# Tuning an antibody Fv against a nucleotidyl transferase domain

The target is a polymerase nucleotidyl transferase domain-containing protein, and the sequence used may represent just one domain of it.

Target sequence: MRPSEVLEKNREAIREATKRFNAANPRVFGSVARGEDRPDSDLDILVDALPGTTLFDLGGLLEELTDIMRGTEIHLLTPGDFPERVRVKVLQEAKPV

Starting antibody Fv: VH: EVQLVESGGGLVQPGGSLRLSCAASGYTGSFNLINWVRQAPGKGLEWVGRINLNSGSTQYSGKFKGRFTISADTSKNTAYLQMNSLRAEDTAVYYCARLEFFRGLTLGVWGQGTLVTVSS VL: DIQMTQSPSSLSASVGDRVTITCRSSQSLLYSNGVNVLEWYQQKPGKAPKLLIYKASNLQSGVPSRFSGSGSGTDFTLTISSLQPEDFATYYCFQNKDDLLTFGQGTKVEIK

Here is the predicted structure of the unmutated complex.
């Protein structure tokens, strides 16, 4: 199953988990956002940290998303996890969950 | 498999400077966070700070006064610890360790450590 | 910063003894989801630390079942139910709740 199909089945679950772990604005980027994903592609998820969000929050979110979407490799990042030169491009290509 | 190798330790005079390296290999996917942890002879572990190897963002322990600077070379997947104005109490084994997001937030991968000796 | 205090600082024990090490944090390590952000590490001389216990009570893969962790909030315990020769080491508690990582001062377990 392609990550784009896994995304479609789990959009609400991703939004709910994001809120529960003190994050916001879940988006996808990479091959899924470009419509180029293959069955072995990763699902790249971008979130915004809220005031007071910790690394433990983000680690917990990653763990839960991995459990929800078992069989698909999940990459979770924030805008601050990209080099400045790449960040703009990622933000422009990102699409809401 | 993620591996970490520290280098750059050695003997240095008080007031001197030294730069340590932590070369990371292997893939992690999410967040690429390298921590520096030191241990003086016969003493406990002390967190110095960390860096995101992809963005260059840093965090430091509140115990440090800015004599130490953490940086990265993203093209080499390598973190650095620049130590200036070294004192005898900075004598320690310096480890790098990667934060792992598996089953919480753990220091799951450690290098072998590199010894810094500041002779008085 | 959250301060971590271990007790005792050192102990002497014989093979087969039950060993208990405590860790107290200056602030609660209980997270909003009911998880304690506390870990235990083992360190042998000349080696890097090794993870034993995560989330206060969960045994890391490959760690013998004689190790267990308990406690919540500010008071935590590492127990070795029957000390083995390879368990003579220094043990550290560790917190990562506030992104400012801190270790306890360590507990050295020595052969009697």
């Amino acid at each position: 199953m392609r990550p784009s199909e896994v995304l479609e089945k789990n959009r609400e679950a991703i939004r709910e988990a994001t809120k529960r772990f003190n994050a916001a604005n879940p988006r996808v980027f990479g091959s899924v956002a470009r419509g180029e994903d293959r069955p072995d592609s990763d699902l790249d998820i971008l979130v915004d940290a809220l005031p007071g969000t910790t690394l433990f929050d983000l680690g917990g979110l990653l763990e839960e998303l991995t459990d929800i979407m078992r069989g698909t490799e999940i990459h979770l990042l924030t805008p601050g996890d990209f080099p400045e030169r790449v960040r703009v491009k990622v933000l422009q290509e990102a699409k809401p969950v | 498999e993620v591996q970490l190798v520290e280098s750059g330790g050695g003997l240095v005079q008080p007031g001197g400077s030294l730069r340590l390296s932590c070369a990371a290999s292997g893939y992690t996917g999410s967040f690429n966070l390298i921590n520096w942890v030191r241990q003086a002879p016969g003493k406990g572990l002390e967190w110095v700070g960390r860096i995101n190897l992809n963005s260059g963002s840093t965090q430091y322990s509140g115990k440090f006064k800015g004599r130490f600077t953490i940086s990265a070379d993203t093209s080499k997947n390598t973190a650095y610890l620049q130590m200036n104005s070294l004192r005898a109490e900075d004598t320690a084994v310096y480890y790098c360790a990667r934060l792992e997001f598996f089953r919480g937030l753990t220091l799951g991968v450690w290098g072998q450590g590199t010894l810094v000796t500041v002779s008085s | 910063d959250i301060q971590m205090t271990q007790s005792p600082s050192s102990l002497s024990a014989s093979v087969g003894d039950r060993v208990t090490i405590t860790c107290r944090s200056s602030q609660s390590l209980l997270y909003s989801n009911g998880v304690n952000v506390l870990e235990w590490y083992q360190q042998k001389p000349g080696k890097a630390p090794k993870l034993l216990i995560y989330k206060a009570s969960n045994l890391q893969s490959g760690v013998p079942s004689r190790f267990s962790g308990s406690g919540s909030g500010t008071d935590f315990t590492l127990t070795i139910s029957s000390l083995q020769p390879e368990d003579f080491a220094t043990y550290y508690c560790f917190q990562n709740k506030d992104d400012l990582l801190t270790f306890g001062q360590g507990t050295k377990v020595e052969i009697k």

The site centres on a helical stretch of the target that displays Leu55, Phe56 and Leu58, with the acidic Asp57 and Glu63 alongside. Thr54 leads into this helix, while a strand carrying Leu76 and Leu77 and a short helix carrying Asp81 complete the surface.

All structures and binding outcomes described here come from computation rather than measurement. Residues are numbered sequentially along each chain, not by an antibody convention. Each mutant is built on the running best and compared with it.

## 1. Light-chain Asp99 to Leu

With light-chain Asp99 changed to Leu, the binder is predicted to bind worse. In CDR-L3, Asp99 rests against target Thr54 and Leu55 and hydrogen-bonds to the Leu55 backbone. Leucine keeps only the packing on Leu55. Elsewhere, heavy-chain Phe102 gains contact with target Thr66, and heavy-chain Ser55 loses its bond to the target Gly80 backbone. A carboxylate suits the exposed backbone amides at the start of a helix, which probably explains why Asp is preferred.

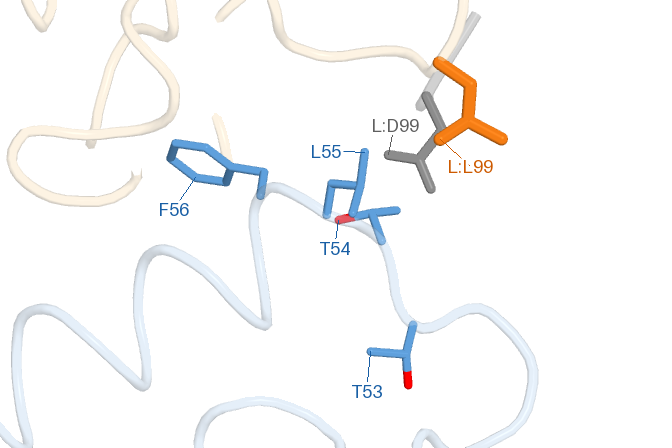
Light-chain Asp99 to Leu beside target Thr53, Thr54, Leu55 and Phe56, with the old side chain gray, the new one orange and the target residues blue. Each close-up shows one of several predicted models, with close polar atoms joined by dashes; the text counts only contacts that most of the models share.

## 2. Light-chain Val37 to Ala

According to the prediction, changing light-chain Val37 to Ala makes the binder far worse at holding the target. Val37, in CDR-L1, lies against target Phe56. Alanine offers that ring less nonpolar surface, but the mutant cannot be placed reliably on the target, so its contacts are unknown.

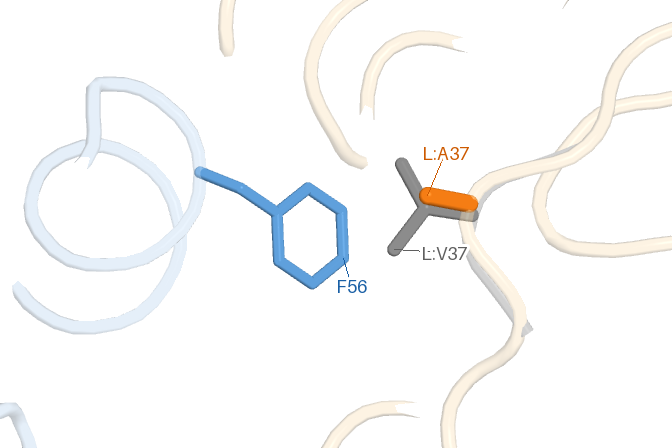
Light-chain Val37 to Ala near target Phe56, with the mutant laid onto the earlier design's pose.

## 3. Light-chain Asn96 to Ile

Changing light-chain Asn96 to Ile stabilizes the modelled complex. Asn96, in CDR-L3, only grazes target Phe56, and isoleucine makes no consistent contact with the target, so contacts do not explain the gain. A nonpolar side chain may simply suit the surroundings of the ring better than an amide. Ile96 joins the running best.

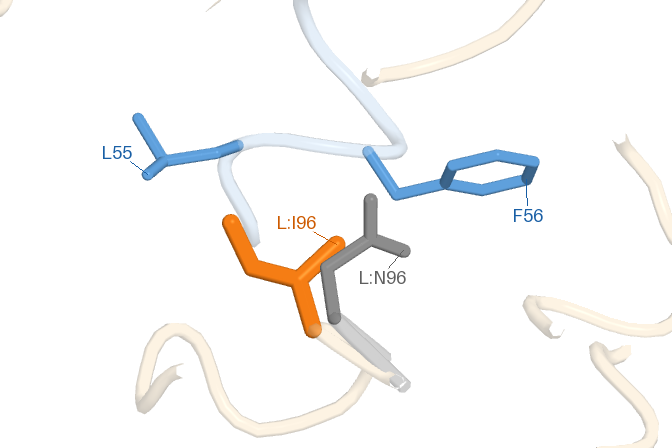
Light-chain Asn96 to Ile near target Leu55 and Phe56.

## 4. Light-chain Val37 to Ala, with Ile96

The light-chain Val37 to Ala mutant, now carrying Ile96, has predicted binding far weaker than that of the running best. Ala37 still touches target Phe56, light-chain Ile96 now meets the same ring, and heavy-chain Arg50 reaches target Leu55. However, light-chain Asp99 stops packing against target Thr54 and Leu55. The smaller side chain seems to let the interface shift at the expense of CDR-L3, and Val37 stays.

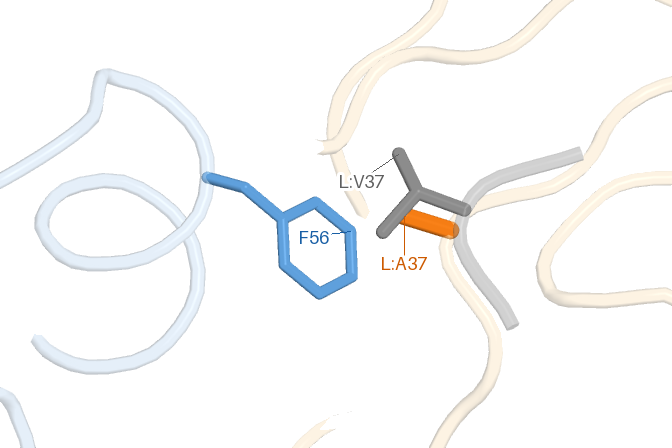
Light-chain Val37 to Ala beside target Phe56.

## 5. Light-chain Asp99 to Leu, with Ile96

If light-chain Asp99 to Leu is tested alongside Ile96, it is expected to come out far behind the running best. Leucine again keeps contact with target Leu55 but gives up Thr54 and the backbone hydrogen bond. No other contact changes this time, which strengthens the inference that the loss is local.

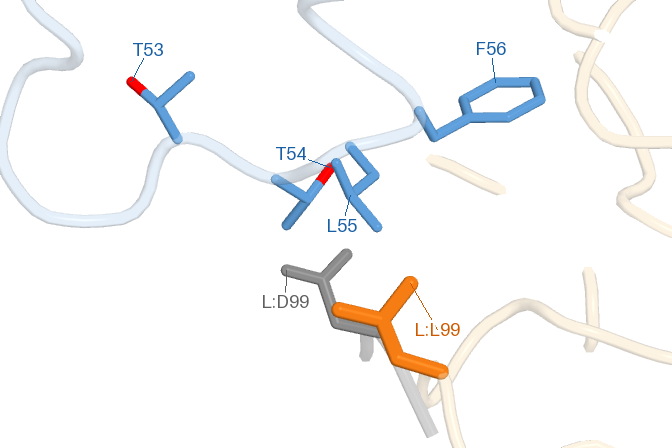
Light-chain Asp99 to Leu beside target Thr53, Thr54, Leu55 and Phe56.

## 6. Heavy-chain Gly104 to Thr

As for heavy-chain Gly104 to Thr, the binder ends up with worse predicted binding. Either residue at this CDR-H3 position only brushes target Phe56 and Glu63, so the contacts give no explanation. A branched side chain may restrict a loop that benefits from the flexibility of glycine, which is retained.

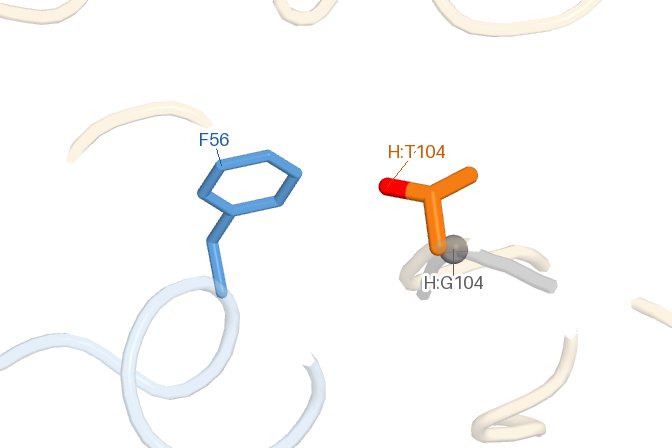
Heavy-chain Gly104 to Thr near target Phe56.

## 7. Heavy-chain Leu33 to Asp and light-chain Lys97 to Arg

Together, heavy-chain Leu33 to Asp and light-chain Lys97 to Arg are predicted to make the binder far worse at holding the target. Leu33, in CDR-H1, packs against target Leu55, whereas aspartate hardly reaches it. In CDR-L3, Arg97 loses the faint contact that lysine has with target Thr54. Heavy-chain Phe101 gains contact with target Leu62. A charge beside the nonpolar Leu55 is a plausible cause, but the effects cannot be separated, and neither change is kept.

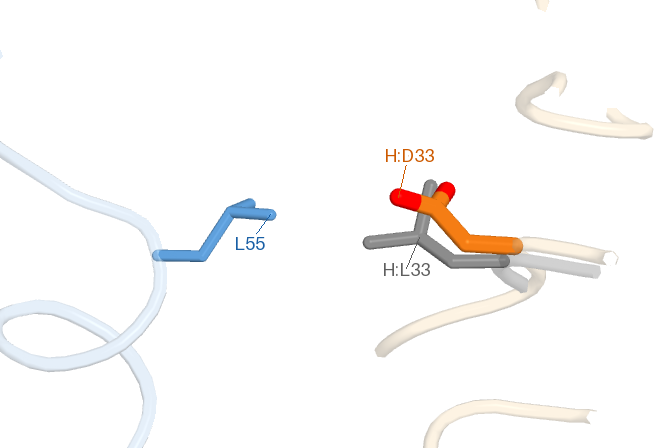
Heavy-chain Leu33 to Asp beside target Leu55.

## 8. Heavy-chain Phe102 to Gly

The computed outcome of heavy-chain Phe102 to Gly is a more stable complex. This CDR-H3 phenylalanine only skims target Thr66, and glycine only skims Glu63, so no substantial contact accounts for the gain. Removing a large, little-used ring may let the loop settle more easily. Gly102 is carried forward with Ile96.

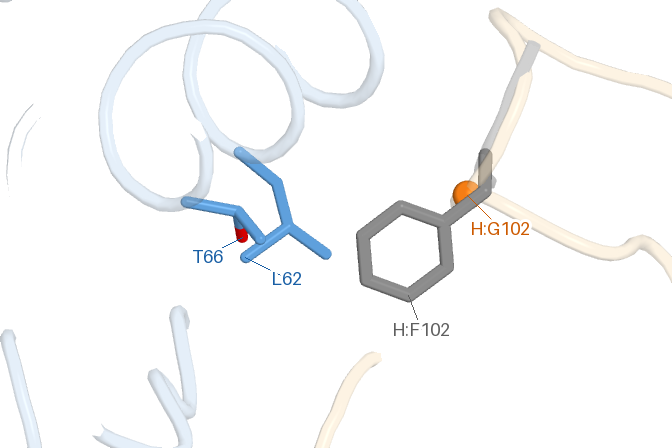
Heavy-chain Phe102 to Gly near target Leu62 and Thr66.

## 9. Light-chain Asp99 to Tyr

For the light-chain Asp99 to Tyr mutant, predicted binding is far weaker than that of the running best. Tyrosine preserves the packing on target Thr54 and Leu55, but hydrogen-bonds to the backbone of Thr53 instead of Leu55. Heavy-chain Ser55 also loses its bond to target Gly80. Packing and a substitute hydrogen bond apparently cannot replace the particular bond that aspartate makes.

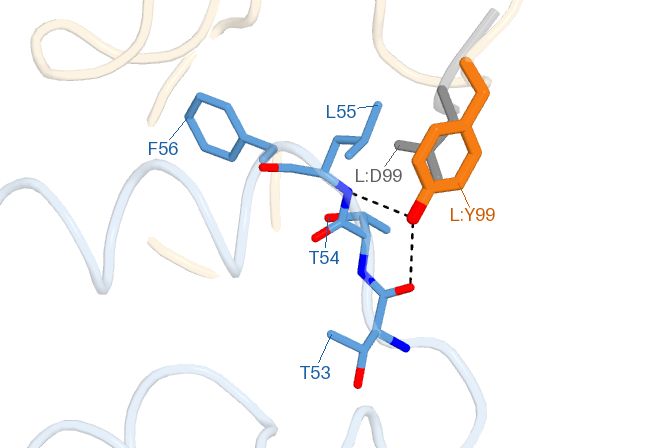
Light-chain Asp99 to Tyr beside target Thr53, Thr54, Leu55 and Phe56.

## 10. Light-chain Tyr31 to Phe

In the prediction, light-chain Tyr31 to Phe comes out about level with the running best. Tyr31, in CDR-L1, packs against target Phe56 and Asp57 and hydrogen-bonds to Thr54 and Asp57. Phenylalanine loses those bonds but keeps the packing, suggesting that the ring does most of the work. With nothing gained, Tyr31 stays.

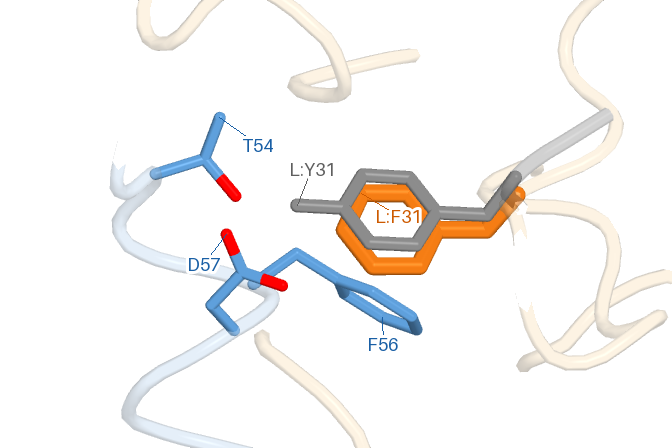
Light-chain Tyr31 to Phe beside target Thr54, Phe56 and Asp57.

## 11. Heavy-chain Leu33 to Asn and Arg103 to Lys

With heavy-chain Leu33 changed to Asn and Arg103 to Lys, the binder is predicted to bind far worse. Asn33 all but loses contact with target Leu55, although heavy-chain Arg50 now packs there. Position 103, in CDR-H3, stays positive and only marginally in touch with target Glu63. Neither change is isolated, but the resemblance to mutant 7 suggests that even an uncharged polar residue serves Leu55 poorly. Both are discarded.

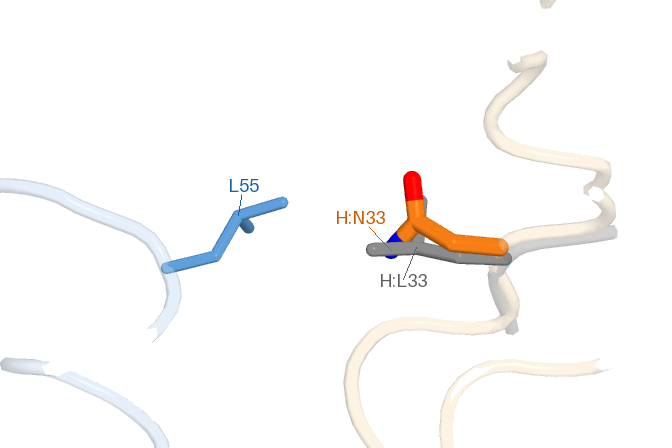
Heavy-chain Leu33 to Asn beside target Leu55.

## 12. Light-chain Val37 to Leu and Asp99 to Glu

According to the prediction, light-chain Val37 to Leu with Asp99 to Glu leaves the binder far worse at holding the target. Leu37 still meets target Phe56, but Glu99 has no lasting target contact, and light-chain Tyr31 loses its bond to target Thr54. Glutamate keeps the charge yet may be too long to engage the Leu55 backbone. The bulkier Leu37 could also contribute, and the pair is dropped.

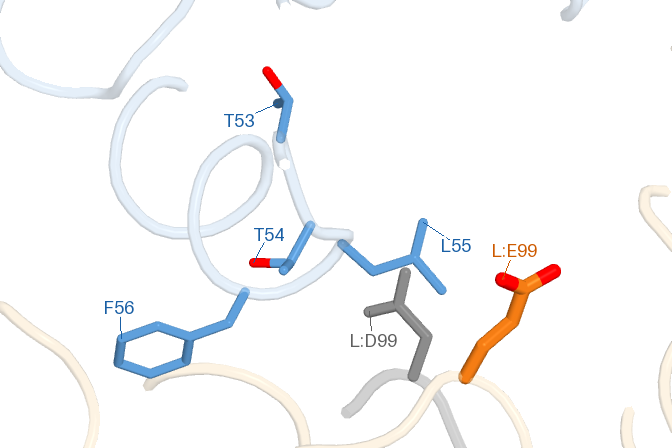
Light-chain Asp99 to Glu near target Thr53, Thr54, Leu55 and Phe56.

## 13. Light-chain Val37 to Ala, with Ile96 and Gly102

Changing light-chain Val37 to Ala in the current background destabilizes the modelled complex. Ala37 keeps contact with target Phe56, and light-chain Ile96 again gains it. As in mutant 4, light-chain Asp99 loses its packing on target Thr54 and Leu55, and now light-chain Tyr31 loses its bond to target Asp57 as well. The cost again appears to fall on neighbouring contacts.

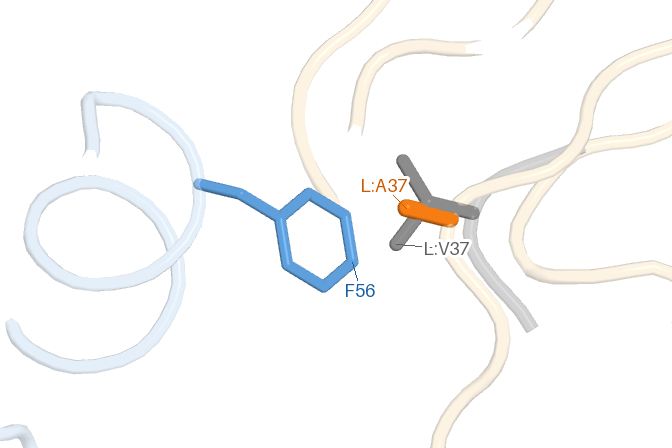
Light-chain Val37 to Ala next to target Phe56.

## 14. Light-chain Val37 to Ala and Lys97 to Leu

The mutant combining light-chain Val37 to Ala with Lys97 to Leu has stronger predicted binding than the running best. Ala37 packs against target Phe56, while Leu97 lightly touches Thr54 and Phe56, where lysine grazes only Thr54. Light-chain Ile96 gains Phe56, light-chain Tyr31 gains target Phe21, and heavy-chain Arg50 gains target Leu55. Tyr31 loses its bond to Thr54, and light-chain Val35 leaves Phe56.

This mutant differs from mutant 13 only by Leu97, so that change makes the difference when Ala37 is present. It may help CDR-L3 accommodate the shifted interface, since Asp99 now keeps its packing. Leu97 is untested with Val37, so whether Ala37 itself helps is unknown. Both changes are carried forward.

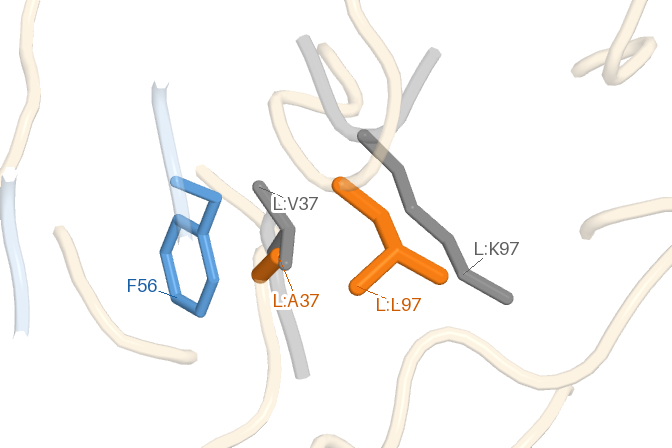
Light-chain Val37 to Ala and Lys97 to Leu near target Phe56.

## 15. Light-chain Ala37 to Val and Ile96 to Trp

If light-chain Ala37 to Val and Ile96 to Trp are tested together, they are expected to come out far behind the running best. Both residues still pack against target Phe56, Trp96 also reaches Leu55, and light-chain Val35 regains Phe56. However, heavy-chain Leu105 loses Phe56, heavy-chain Arg50 loses Leu55, and light-chain Tyr31 loses target Phe21. The combined bulk probably displaces other partners, though neither change can be blamed alone. Neither is kept.

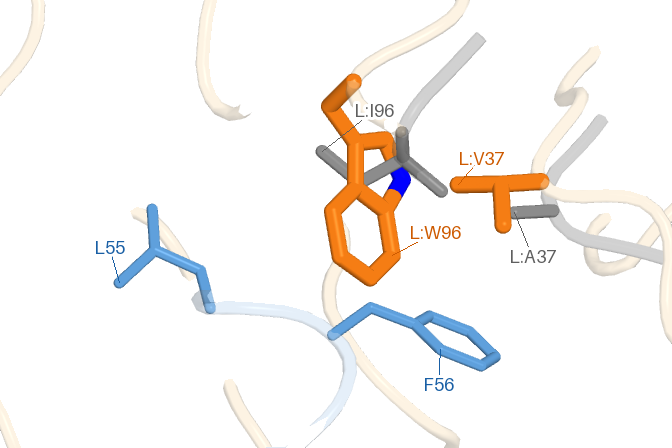
Light-chain Ile96 to Trp and Ala37 to Val beside target Leu55 and Phe56.

## The resulting design

The best design overall is mutant 14, which carries heavy-chain Phe102 to Gly and light-chain Val37 to Ala, Asn96 to Ile and Lys97 to Leu. It is predicted to bind far better than the starting Fv, and its interface is modelled with confidence.

Final sequence: VH: EVQLVESGGGLVQPGGSLRLSCAASGYTGSFNLINWVRQAPGKGLEWVGRINLNSGSTQYSGKFKGRFTISADTSKNTAYLQMNSLRAEDTAVYYCARLEFGRGLTLGVWGQGTLVTVSS VL: DIQMTQSPSSLSASVGDRVTITCRSSQSLLYSNGVNALEWYQQKPGKAPKLLIYKASNLQSGVPSRFSGSGSGTDFTLTISSLQPEDFATYYCFQILDDLLTFGQGTKVEIK

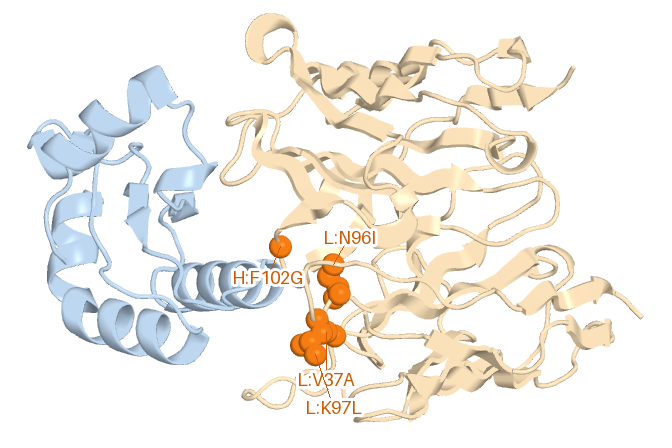
The whole final complex, with the target pale blue, the binder pale orange and the side chains that differ from the start shown as orange spheres.

## What this target wants from a binder

The predictions favor a fitted nonpolar surface around target Leu55 and Phe56. Heavy-chain Leu33 and Leu105, joined by Arg50, cover Leu55. Phe56 is enclosed by heavy-chain Leu105 and light-chain Ile96, Ala37 and an aromatic ring at position 31, either Tyr or Phe. Alanine at light-chain 37 is favored only in company with Leu97.

The clearest polar preference is for light-chain Asp99, whose short carboxylate bonds to the target Leu55 backbone. In CDR-H3, glycine is favored over Phe at 102 and over Thr at 104.

Other modelled contacts are not tested by any change. Heavy-chain Phe31 covers target Leu58, Leu76 and Leu77, and heavy-chain Phe101 covers Gly59 and Leu62. Heavy-chain Ser30, Asn52 and Ser55 hydrogen-bond to target Leu76, Asp81 and Gly80, respectively, and light-chain Lys55 forms a salt bridge with target Glu63.

The predictions argue against replacing light-chain Asp99 and, less certainly because the changes come in pairs, against polar residues at heavy-chain 33 or extra bulk around target Phe56.